# Antibody Fv design against a Halorientalis NAD-binding protein

Target, an NAD-binding protein from Halorientalis (possibly a single domain): MTLVKKGRPSLGCSGDSPTVVVVGRRAAKALAVHLDETTTVRYASSDQQLVRQATNAGLDAGCVDETDAGSLCPVTEHADAAVVVFDSNRSTLLTAQLLRVCCNVEDVFATVTEPAHVDAFEGTGIRLLDTQSWLAGIVREELALSAVDA

Starting Fv, numbered sequentially along each chain: VH: QVQLVQSGAEVRKPGASVTVSCKTSGYGAHKRSIVWVRQAPGQGLEWMGVIDQRDGKTYFAQKFKGRVTLTRDTSTSTVFMELSSLRSDDTAIYYCARLNWLAYLSKPTYVFGFWGQGTLVTVSS VL: DIVMTQSPLSLPVTPGEAASISCRSSQSLVDDKGNNRLDWYLQKPGQSPQLLIYLASELATGVPHRFSGSGSGTEFTLKISRVEAEDVGVYYCMQSLEGYTFGQGTKVEIK

Predicted structure:
């Protein structure tokens, strides 16, 4: 994206790293902080206090209505991907679908808390992140190492 | 904890050049655009130019085209402002600032969200 | 080039009174999305500038609600409903539609 004279902020995003919008609450903010080390990140949430905290810390952040495409789509301008992180698979599915379908974000990732809800995401084009399965794997490896050392 | 730390005060003679550095730290330090603004004694703020640290692209205020050069070193997250052919009216405090993306009620914009402490450059014979 | 003009340039106030600062641009600051590309910065004595208001009317994080911004197109106003001692400093409007241009500044002082 090149700087334009029609009121776009100055320099565009022609860099090598993708722009990712992370949507959600506290867990989404934590993820955004980690991703910002290597990626251009915007944090979006309906929680004004979390947005204030993120902004004060220097993260690019904005307040949105997560259930409204008119509110979500402007913050996805020129974004390559979105990651949706909510405690509820219902909220996650709703927001992820708005981003994919209404805002036309090409790569939408969503976290899931339970495997049984994966079917609700079928046919959506949304890519699921099963963080609990991955975490369980790490714990099993650590327990195996402790048994060997004992 | 975004910080912009500028190099120390400089004294130069007319006709010389000066370089002021601005080291950034915190979230996305090497991925954000840096603007330069100066303030002559007792005067207002004057924007000089901007550099995108990611690709090195620059854009300058018309008044400073040809005299100001902006460069960056991504390995140290440092931006350098060089002003050449100095005159006595270039005596000023020079600030760097980081562009920060904000959105409220779906209205995104970029603002000068974090500022360096300023660097006094004095040009006198 | 867009010219930004502030009025007044000096504004002595009594604590507790309202203050109003005007900013006029030489051309409309409305962008292609309908937003007014005008921000307000405060420079307190001995400090670097800090953001107060963006997009003409939106308060920056941590800015007290006694500050407000209004206006559209070419005319904009910053108001302080009740001035406090900590509000002294120089207030600048800045257009961000085409490059960046600051107004001359308005110095607010306690009488």
């Amino acid at each position: 994206m090149t700087l334009v004279k029609k009121g776009r902020p100055s320099l565009g995003c022609s860099g090598d790293s993708p722009t990712v919008v992370v949507v959600g609450r506290r867990a989404a903010k934590a993820l955004a902080v980690h991703l910002d080390e290597t990626t251009t990140v915007r944090y979006a949430s309906s929680d004004q206090q979390l947005v204030r905290q993120a902004t004060n810390a220097g993260l690019d952040a904005g307040c949105v209505d997560e259930t409204d495409a008119g509110s979500l789509c402007p913050v996805t301008e020129h974004a390559d991907a979105a990651v949706v992180v909510f405690d509820s698979n219902r909220s996650t599915l709703l927001t992820a679908q708005l981003l994919r379908v209404c805002c036309n974000v090409e790569d939408v990732f969503a976290t899931v808390t339970e495997p049984a809800h994966v079917d609700a995401f079928e046919g959506t084009g949304i890519r699921l992140l099963d963080t609990q399965s991955w975490l369980a794997g790490i714990v099993r490896e650590e327990l195996a190492l402790s048994a060997v050392d004992a | 904890q975004v910080q912009l730390v500028q190099s120390g005060a400089e004294v130069r003679k007319p006709g010389a050049s000066v370089t002021v550095s601005c080291k950034t730290s915190g979230y996305g330090a090497h991925k954000r655009s840096i603007v330069w603004v100066r303030q002559a004694p007792g005067q207002g703020l004057e924007w000089m130019g901007v550099i995108d640290q990611r690709d090195g692209k620059t854009y300058f205020a018309q008044k400073f085209k040809g005299r100001v050069t902006l460069t960056r070193d991504t390995s140290t997250s440092t931006v350098f402002m060089e002003l050449s052919s100095l005159r006595s009216d270039d005596t000023a405090i020079y600030y760097c600032a980081r562009l920060n993306w904000l959105a409220y009620l779906s209205k995104p914009t970029y603002v000068f969200g974090f500022w360096g402490q300023g660097t006094l450059v004095t040009v006198s014979s | 080039d867009i010219v930004m003009t502030q009025s007044p340039l000096s504004l002595p106030v009594t604590p507790g009174e309202a203050a109003s600062i005007s900013c006029r641009s030489s051309q409309s600051l409305v962008d292609d999305k309908g937003n007014n590309r005008l921000d307000w910065y405060l420079q307190k004595p001995g400090q670097s500038p800090q953001l107060l208001i963006y997009l003409a009317s939106e308060l920056a994080t941590g800015v007290p609600h006694r500050f407000s911004g209004s206006g559209s197109g070419t005319e904009f106003t910053l108001k302080i409903s009740r001035v406090e001692a900590e509000d002294v400093g120089v207030y600048y409007c800045m257009q961000s539609l085409e490059g960046y241009t600051f107004g001359q500044g308005t110095k607010v002082e306690i009488k």

All structures here were predicted, and every binding outcome was computed from them rather than measured.

## CDR-H2 and neighbouring loops

Our calculations indicated that heavy R54→Q was neutral toward complex formation. This CDR-H2 arginine had hydrogen-bonded to target T40, whereas glutamine bonded to target S17. One polar contact apparently stood in for another, and the starting sequence remained the working design.

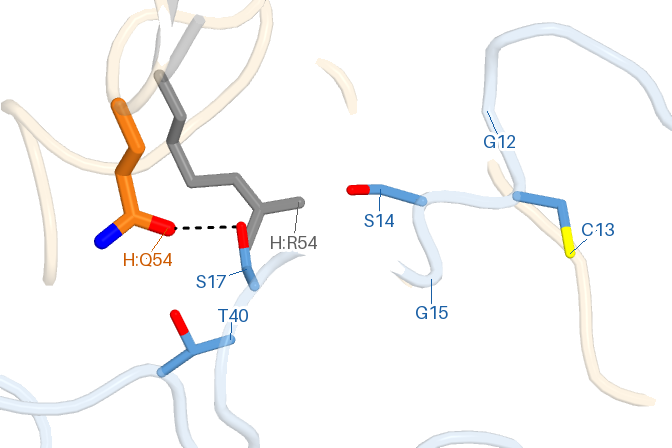
Heavy R54→Q near target S14, S17 and T40, with the old side chain gray, the new one orange and target residues blue. These views use one predicted model apiece and draw its polar contacts as dashes; the text goes by what most predictions agree on, which may be fewer bonds.

With heavy V50→D/A103→S, the Fv was predicted to bind less readily. V50 in CDR-H2 had packed against target L11, and A103 in CDR-H3 had shared a backbone hydrogen bond with target C63. The mutant could not be placed reliably. A charge beside leucine may have been costly, but the substitutions were not separated.

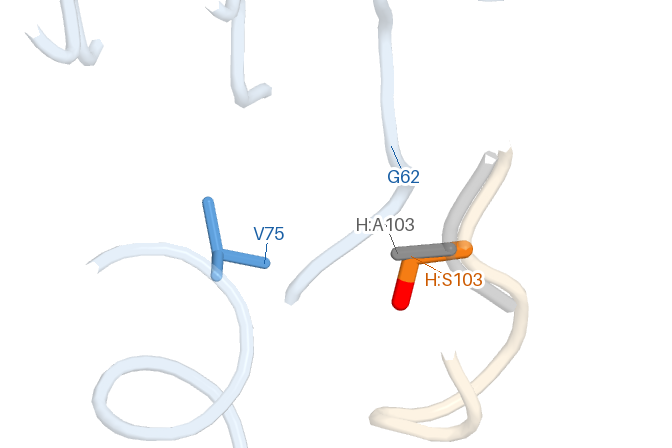
Heavy A103→S beside target G62 and V75.

Against the working design, heavy D55→E/K57→S/L102→V likely tied on predicted binding. In CDR-H2, the longer glutamate lost D55's hydrogen bond to target S14 and only grazed target G12. Heavy positions 57 and 102 made glancing contacts before and after, so the bond to S14 seemed dispensable.

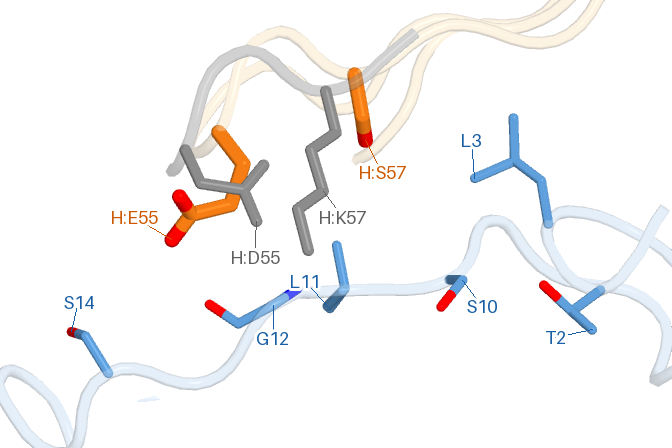
Heavy D55→E/K57→S near target T2, L3, G12 and S14.

Heavy S33→F was calculated to be neutral toward complex formation. The CDR-H1 serine had brushed target L11, and the much larger ring merely brushed target L3 and S14. Heavy W101 gained a backbone hydrogen bond with target A61, without evident benefit.

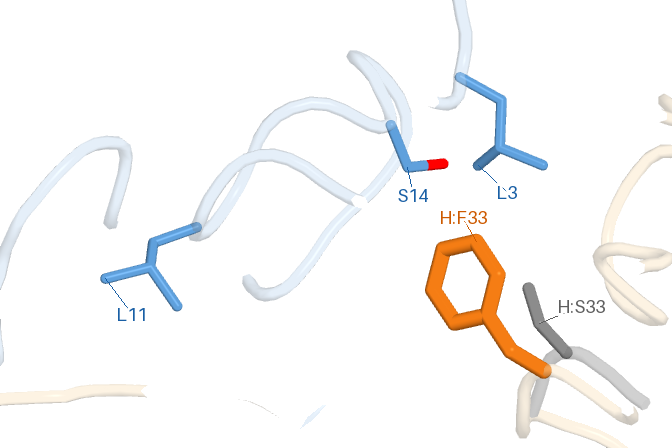
Heavy S33→F near target L3, L11 and S14.

## The light chain and the heavy-chain rim

Carrying light D31→S/R37→S, the Fv was expected to bind as before. These CDR-L1 residues had skimmed target K6, G7 and P9. Afterwards, light S31 had no stable contact and light S37 just reached target R8, suggesting that the two charges had contributed little.

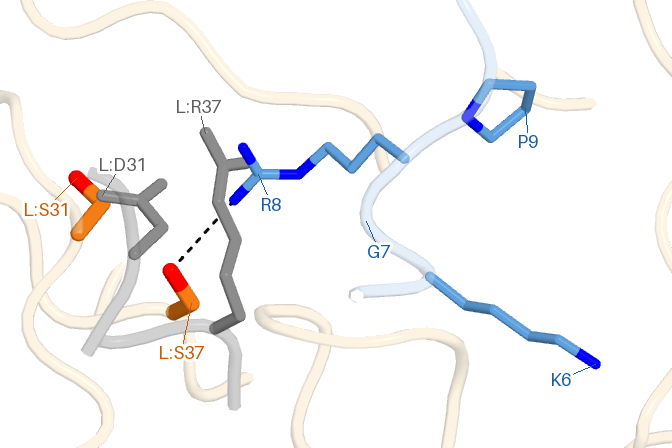
Light D31→S/R37→S beside target K6, G7, R8 and P9.

Heavy G28→R/D55→E with light Y100→N likely lost to the working design on predicted binding. G28 in CDR-H1 had bonded through its backbone to target D36. Arginine bonded to the backbone of target V33 and D36 and packed against D36 and E37, but heavy K31 lost its packing on target T39. Heavy E55 exchanged the bond to target S14 for a position near target D16, where like charges may have repelled, although this substitution had been tolerated earlier. Light N100 grazed target G7.

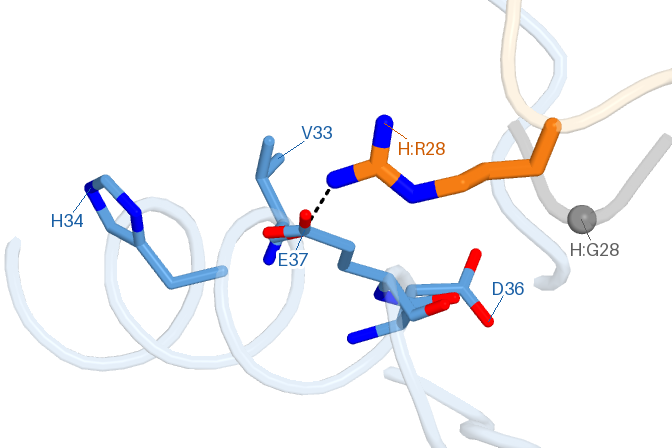
Heavy G28→R beside target V33, H34, D36 and E37.

Our calculations indicated that heavy D52→N/R54→Q neither favored nor disfavored the complex. Position 52 shifted its faint contact from target L11 to C13 and S14. Q54 gave up the hydrogen bond to target T40 and skimmed target S14 through S17. Neither CDR-H2 charge appeared essential.

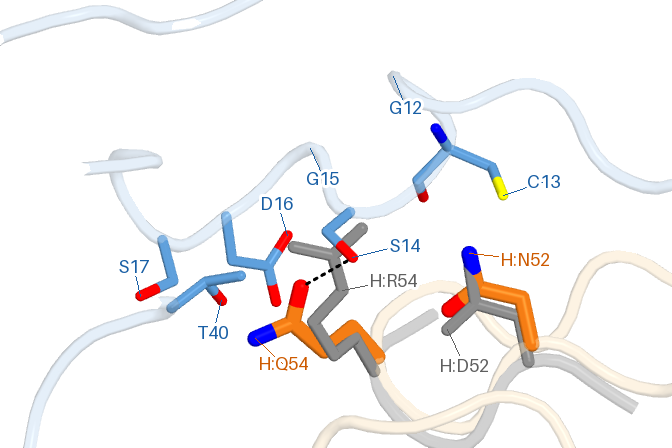
Heavy D52→N/R54→Q near target C13, S14, D16, S17 and T40.

With heavy Y27→Q/F114→L and light S96→T, the Fv was predicted to bind far less readily. Y27 in CDR-H1 had lain against target V33, D36, A57, G58 and L59, and F114 in CDR-H3 against target G58. Light S96 had only grazed target R8. No dependable pose emerged. Removing both rings, and putting a polar amide on a largely nonpolar patch, plausibly undermined this part of the interface.

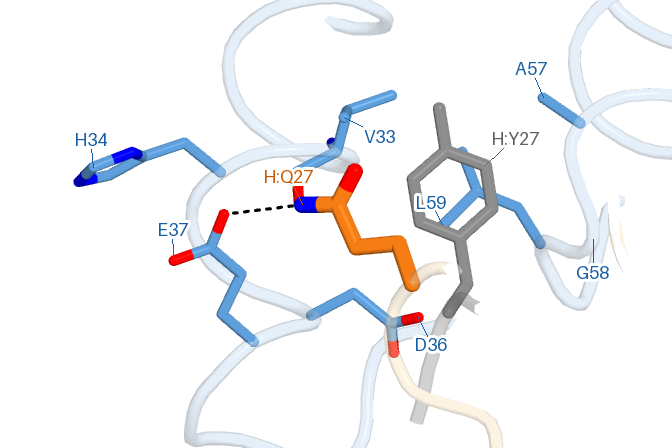
Heavy Y27→Q near target V33, D36, A57, G58 and L59.

Against the working design, heavy L102→A/L105→V with light K33→T likely lost on predicted binding. The CDR-H3 leucines had lightly touched target T55, A61 and C63, and the CDR-L1 lysine target E77. The mutant's placement was uncertain, and such marginal contacts did not explain the result.

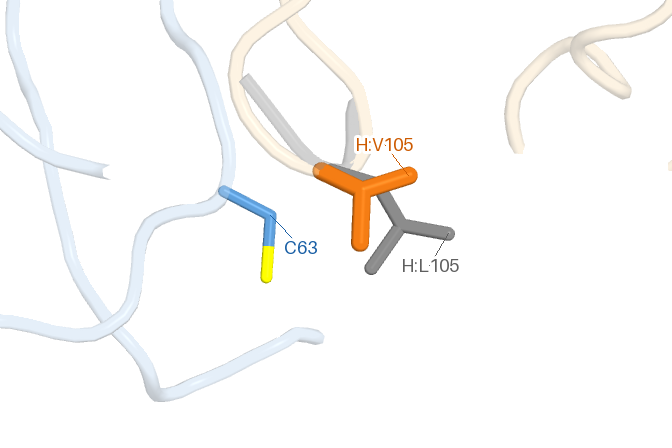
Heavy L105→V beside target C63.

## CDR-H1 and CDR-H3

Our calculations indicated that heavy Y27→L favored complex formation. Leucine kept the packing on target D36, A57, G58 and L59, though not V33. Heavy R32 gained a hydrogen bond to the target G58 backbone and heavy Y59 packed on target P9, while heavy K31 lost its packing on target T39. A smaller hydrophobic side chain may have let CDR-H1 settle better. This mutant became the working design.

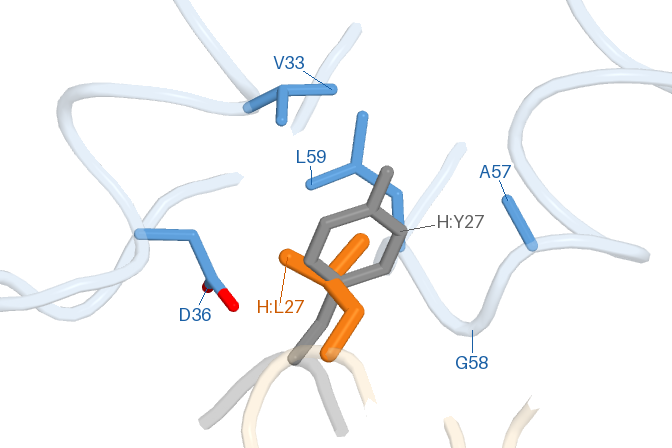
Heavy Y27→L against target V33, D36, A57, G58 and L59.

Given heavy A103→T, the Fv was expected to bind less readily. Alanine had formed backbone hydrogen bonds with target A61 and C63. Threonine kept only the latter, while packing on target G62 and V75, and heavy D55 regained its bond to target S14. The branched side chain may have disturbed CDR-H3's pairing with the target strand.

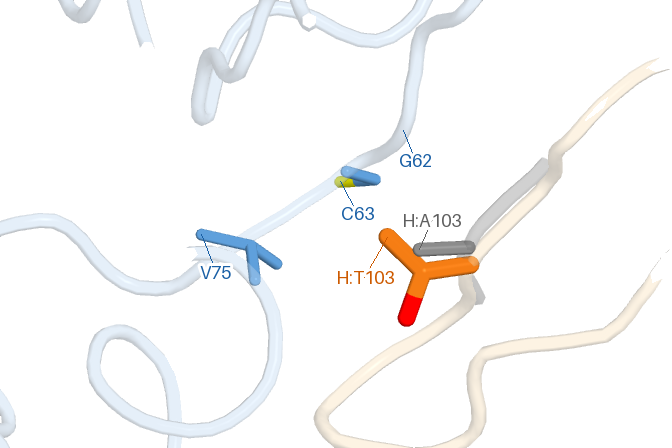
Heavy A103→T beside target G62, C63 and V75.

Relative to the working design, heavy G28→S/L102→V likely lost on predicted binding. Serine hydrogen-bonded to target D36, which glycine now only grazed, but heavy R32 lost its salt bridge to D36 and its bond to target G58. Heavy K31 also stopped packing on D36. Valine gave up L102's packing on target T55. New CDR-H3 contacts with target G58 and C63 apparently could not offset these losses.

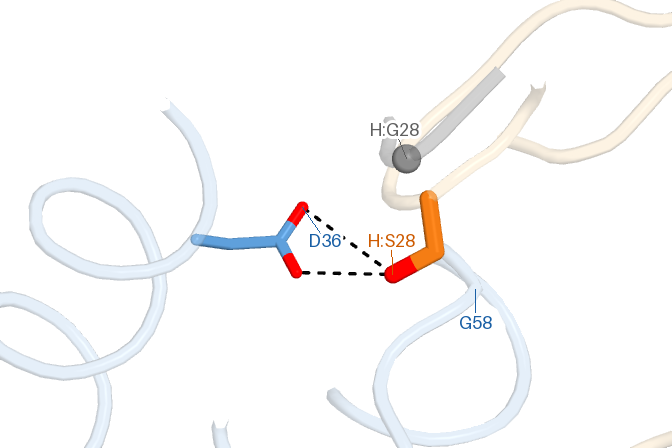
Heavy G28→S near target D36 and G58.

Heavy G28→Y/S33→G/D52→F was calculated to strongly disfavor complex formation. Of the original residues, only G28 had touched the target with any consistency, and only lightly, at D36. The mutant had no credible docked position. Added bulk or altered loop flexibility could have been responsible, but the contacts did not say.

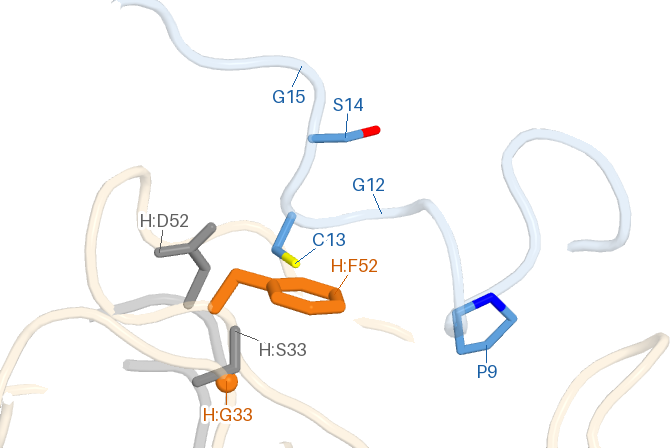
Heavy S33→G/D52→F near target P9, G12, C13 and S14.

With heavy S33→D/L105→D, the Fv was predicted to bind more readily. Position 33 went from no stable contact to grazing target R8, perhaps a weak electrostatic attraction. Position 105 still just touched target C63, but neighbouring heavy Y104 gained packing on C63 and a hydrogen bond to target Q48. Neither aspartate could be credited alone, and both entered the working design.

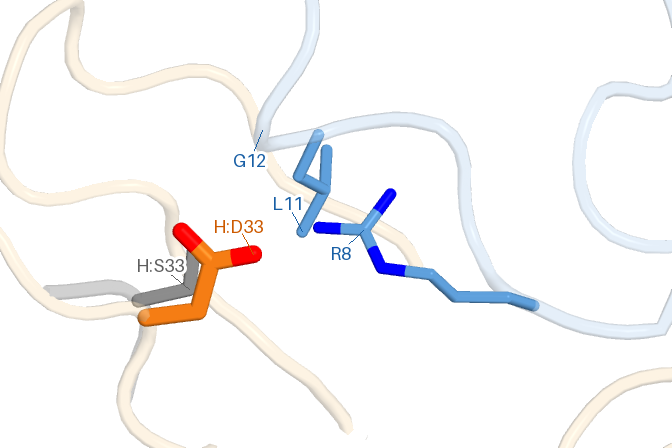
Heavy S33→D near target R8, L11 and G12.

Against the working design, heavy R54→K/L102→V/S106→G likely won on predicted binding. Lysine lost the bond to target T40, valine the packing on target T55, and glycine the serine's packing and hydrogen bonds at target S71. However, heavy D105 now bonded to S71 and paired its backbone with target C63. Heavy A103 lost its bond to target A61, and heavy Y104 its bond to target Q48. Glycine may have let CDR-H3 reseat, though it was never tested alone. All three substitutions were carried forward.

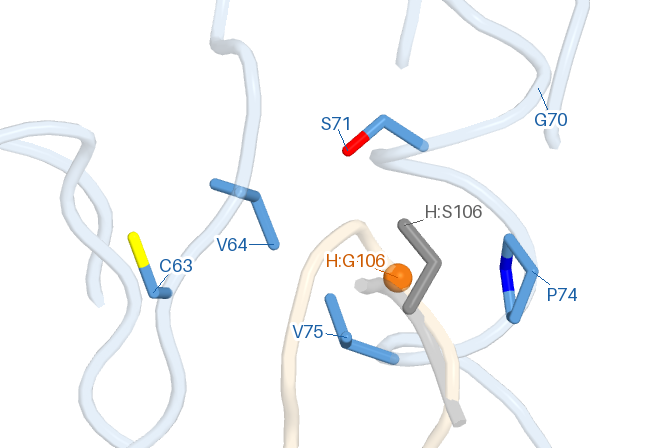
Heavy S106→G near target C63, S71, P74 and V75.

Our calculations indicated that heavy G28→Y/D55→G/W101→Y strongly disfavored complex formation. G28 and D55 had only brushed target D36 and S14. W101 in CDR-H3 had packed against target R42, D60, A61, G62 and V75, with backbone hydrogen bonds to D60 and A61. The mutant could not be positioned with confidence. Tyrosine may not have filled the tryptophan's site, although G28→Y had also appeared in an earlier large loss.

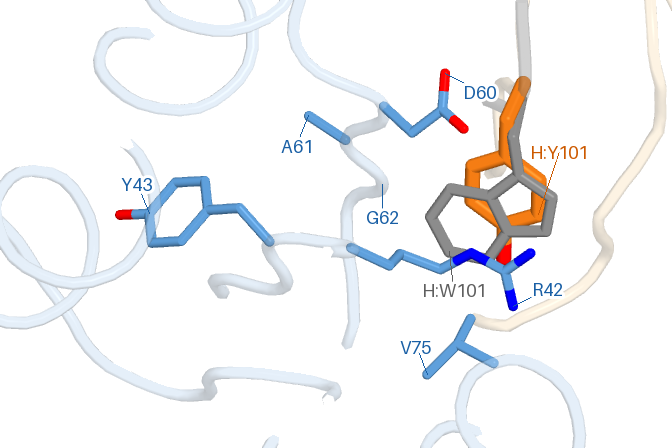
Heavy W101→Y near target R42, D60, A61, G62 and V75.

## The assembled interface

The best design combined heavy Y27→L/S33→D/R54→K/L102→V/L105→D/S106→G with the original light chain. It was predicted to bind far better than the starting Fv, with a confidently modelled interface.

Final sequence: VH: QVQLVQSGAEVRKPGASVTVSCKTSGLGAHKRDIVWVRQAPGQGLEWMGVIDQKDGKTYFAQKFKGRVTLTRDTSTSTVFMELSSLRSDDTAIYYCARLNWVAYDGKPTYVFGFWGQGTLVTVSS VL: DIVMTQSPLSLPVTPGEAASISCRSSQSLVDDKGNNRLDWYLQKPGQSPQLLIYLASELATGVPHRFSGSGSGTEFTLKISRVEAEDVGVYYCMQSLEGYTFGQGTKVEIK

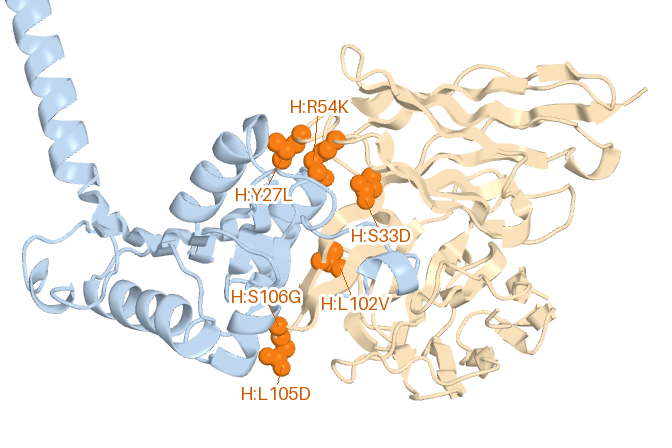
The whole final complex, with the target pale blue, the binder pale orange and side chains differing from the start as orange spheres.

## What this target wants

The predictions favored an interface carried by CDR-H1 and CDR-H3. At heavy 27 they favored a compact hydrophobic side chain, with leucine covering target V33, D36, A57 and L59. Basic heavy K31 and R32 complemented target D36, and R32 also paired with D60. Heavy R32, R98 and N100 hydrogen-bonded to the target G58 backbone, and heavy F114 packed on that glycine.

Along the target's A61–C63 strand, the favored designs kept a large aromatic residue at heavy 101 and a small alanine at 103, with backbone bonds to the strand. Aspartate at heavy 105, bonded to target S71, and glycine at 106 suited the adjoining helix, though both arrived with other substitutions. Heavy P108 packed on target P74. CDR-H2 positions 52, 54, 55 and 57 were more permissive, as were light 31 and 37.

The predictions argued against threonine at heavy 103. They also counselled caution in replacing heavy G28 or W101, or putting polar residues at heavy 27 or 50, although that evidence came only from combined substitutions. New contacts were not favored when they came with the loss of R32's salt bridge to target D36.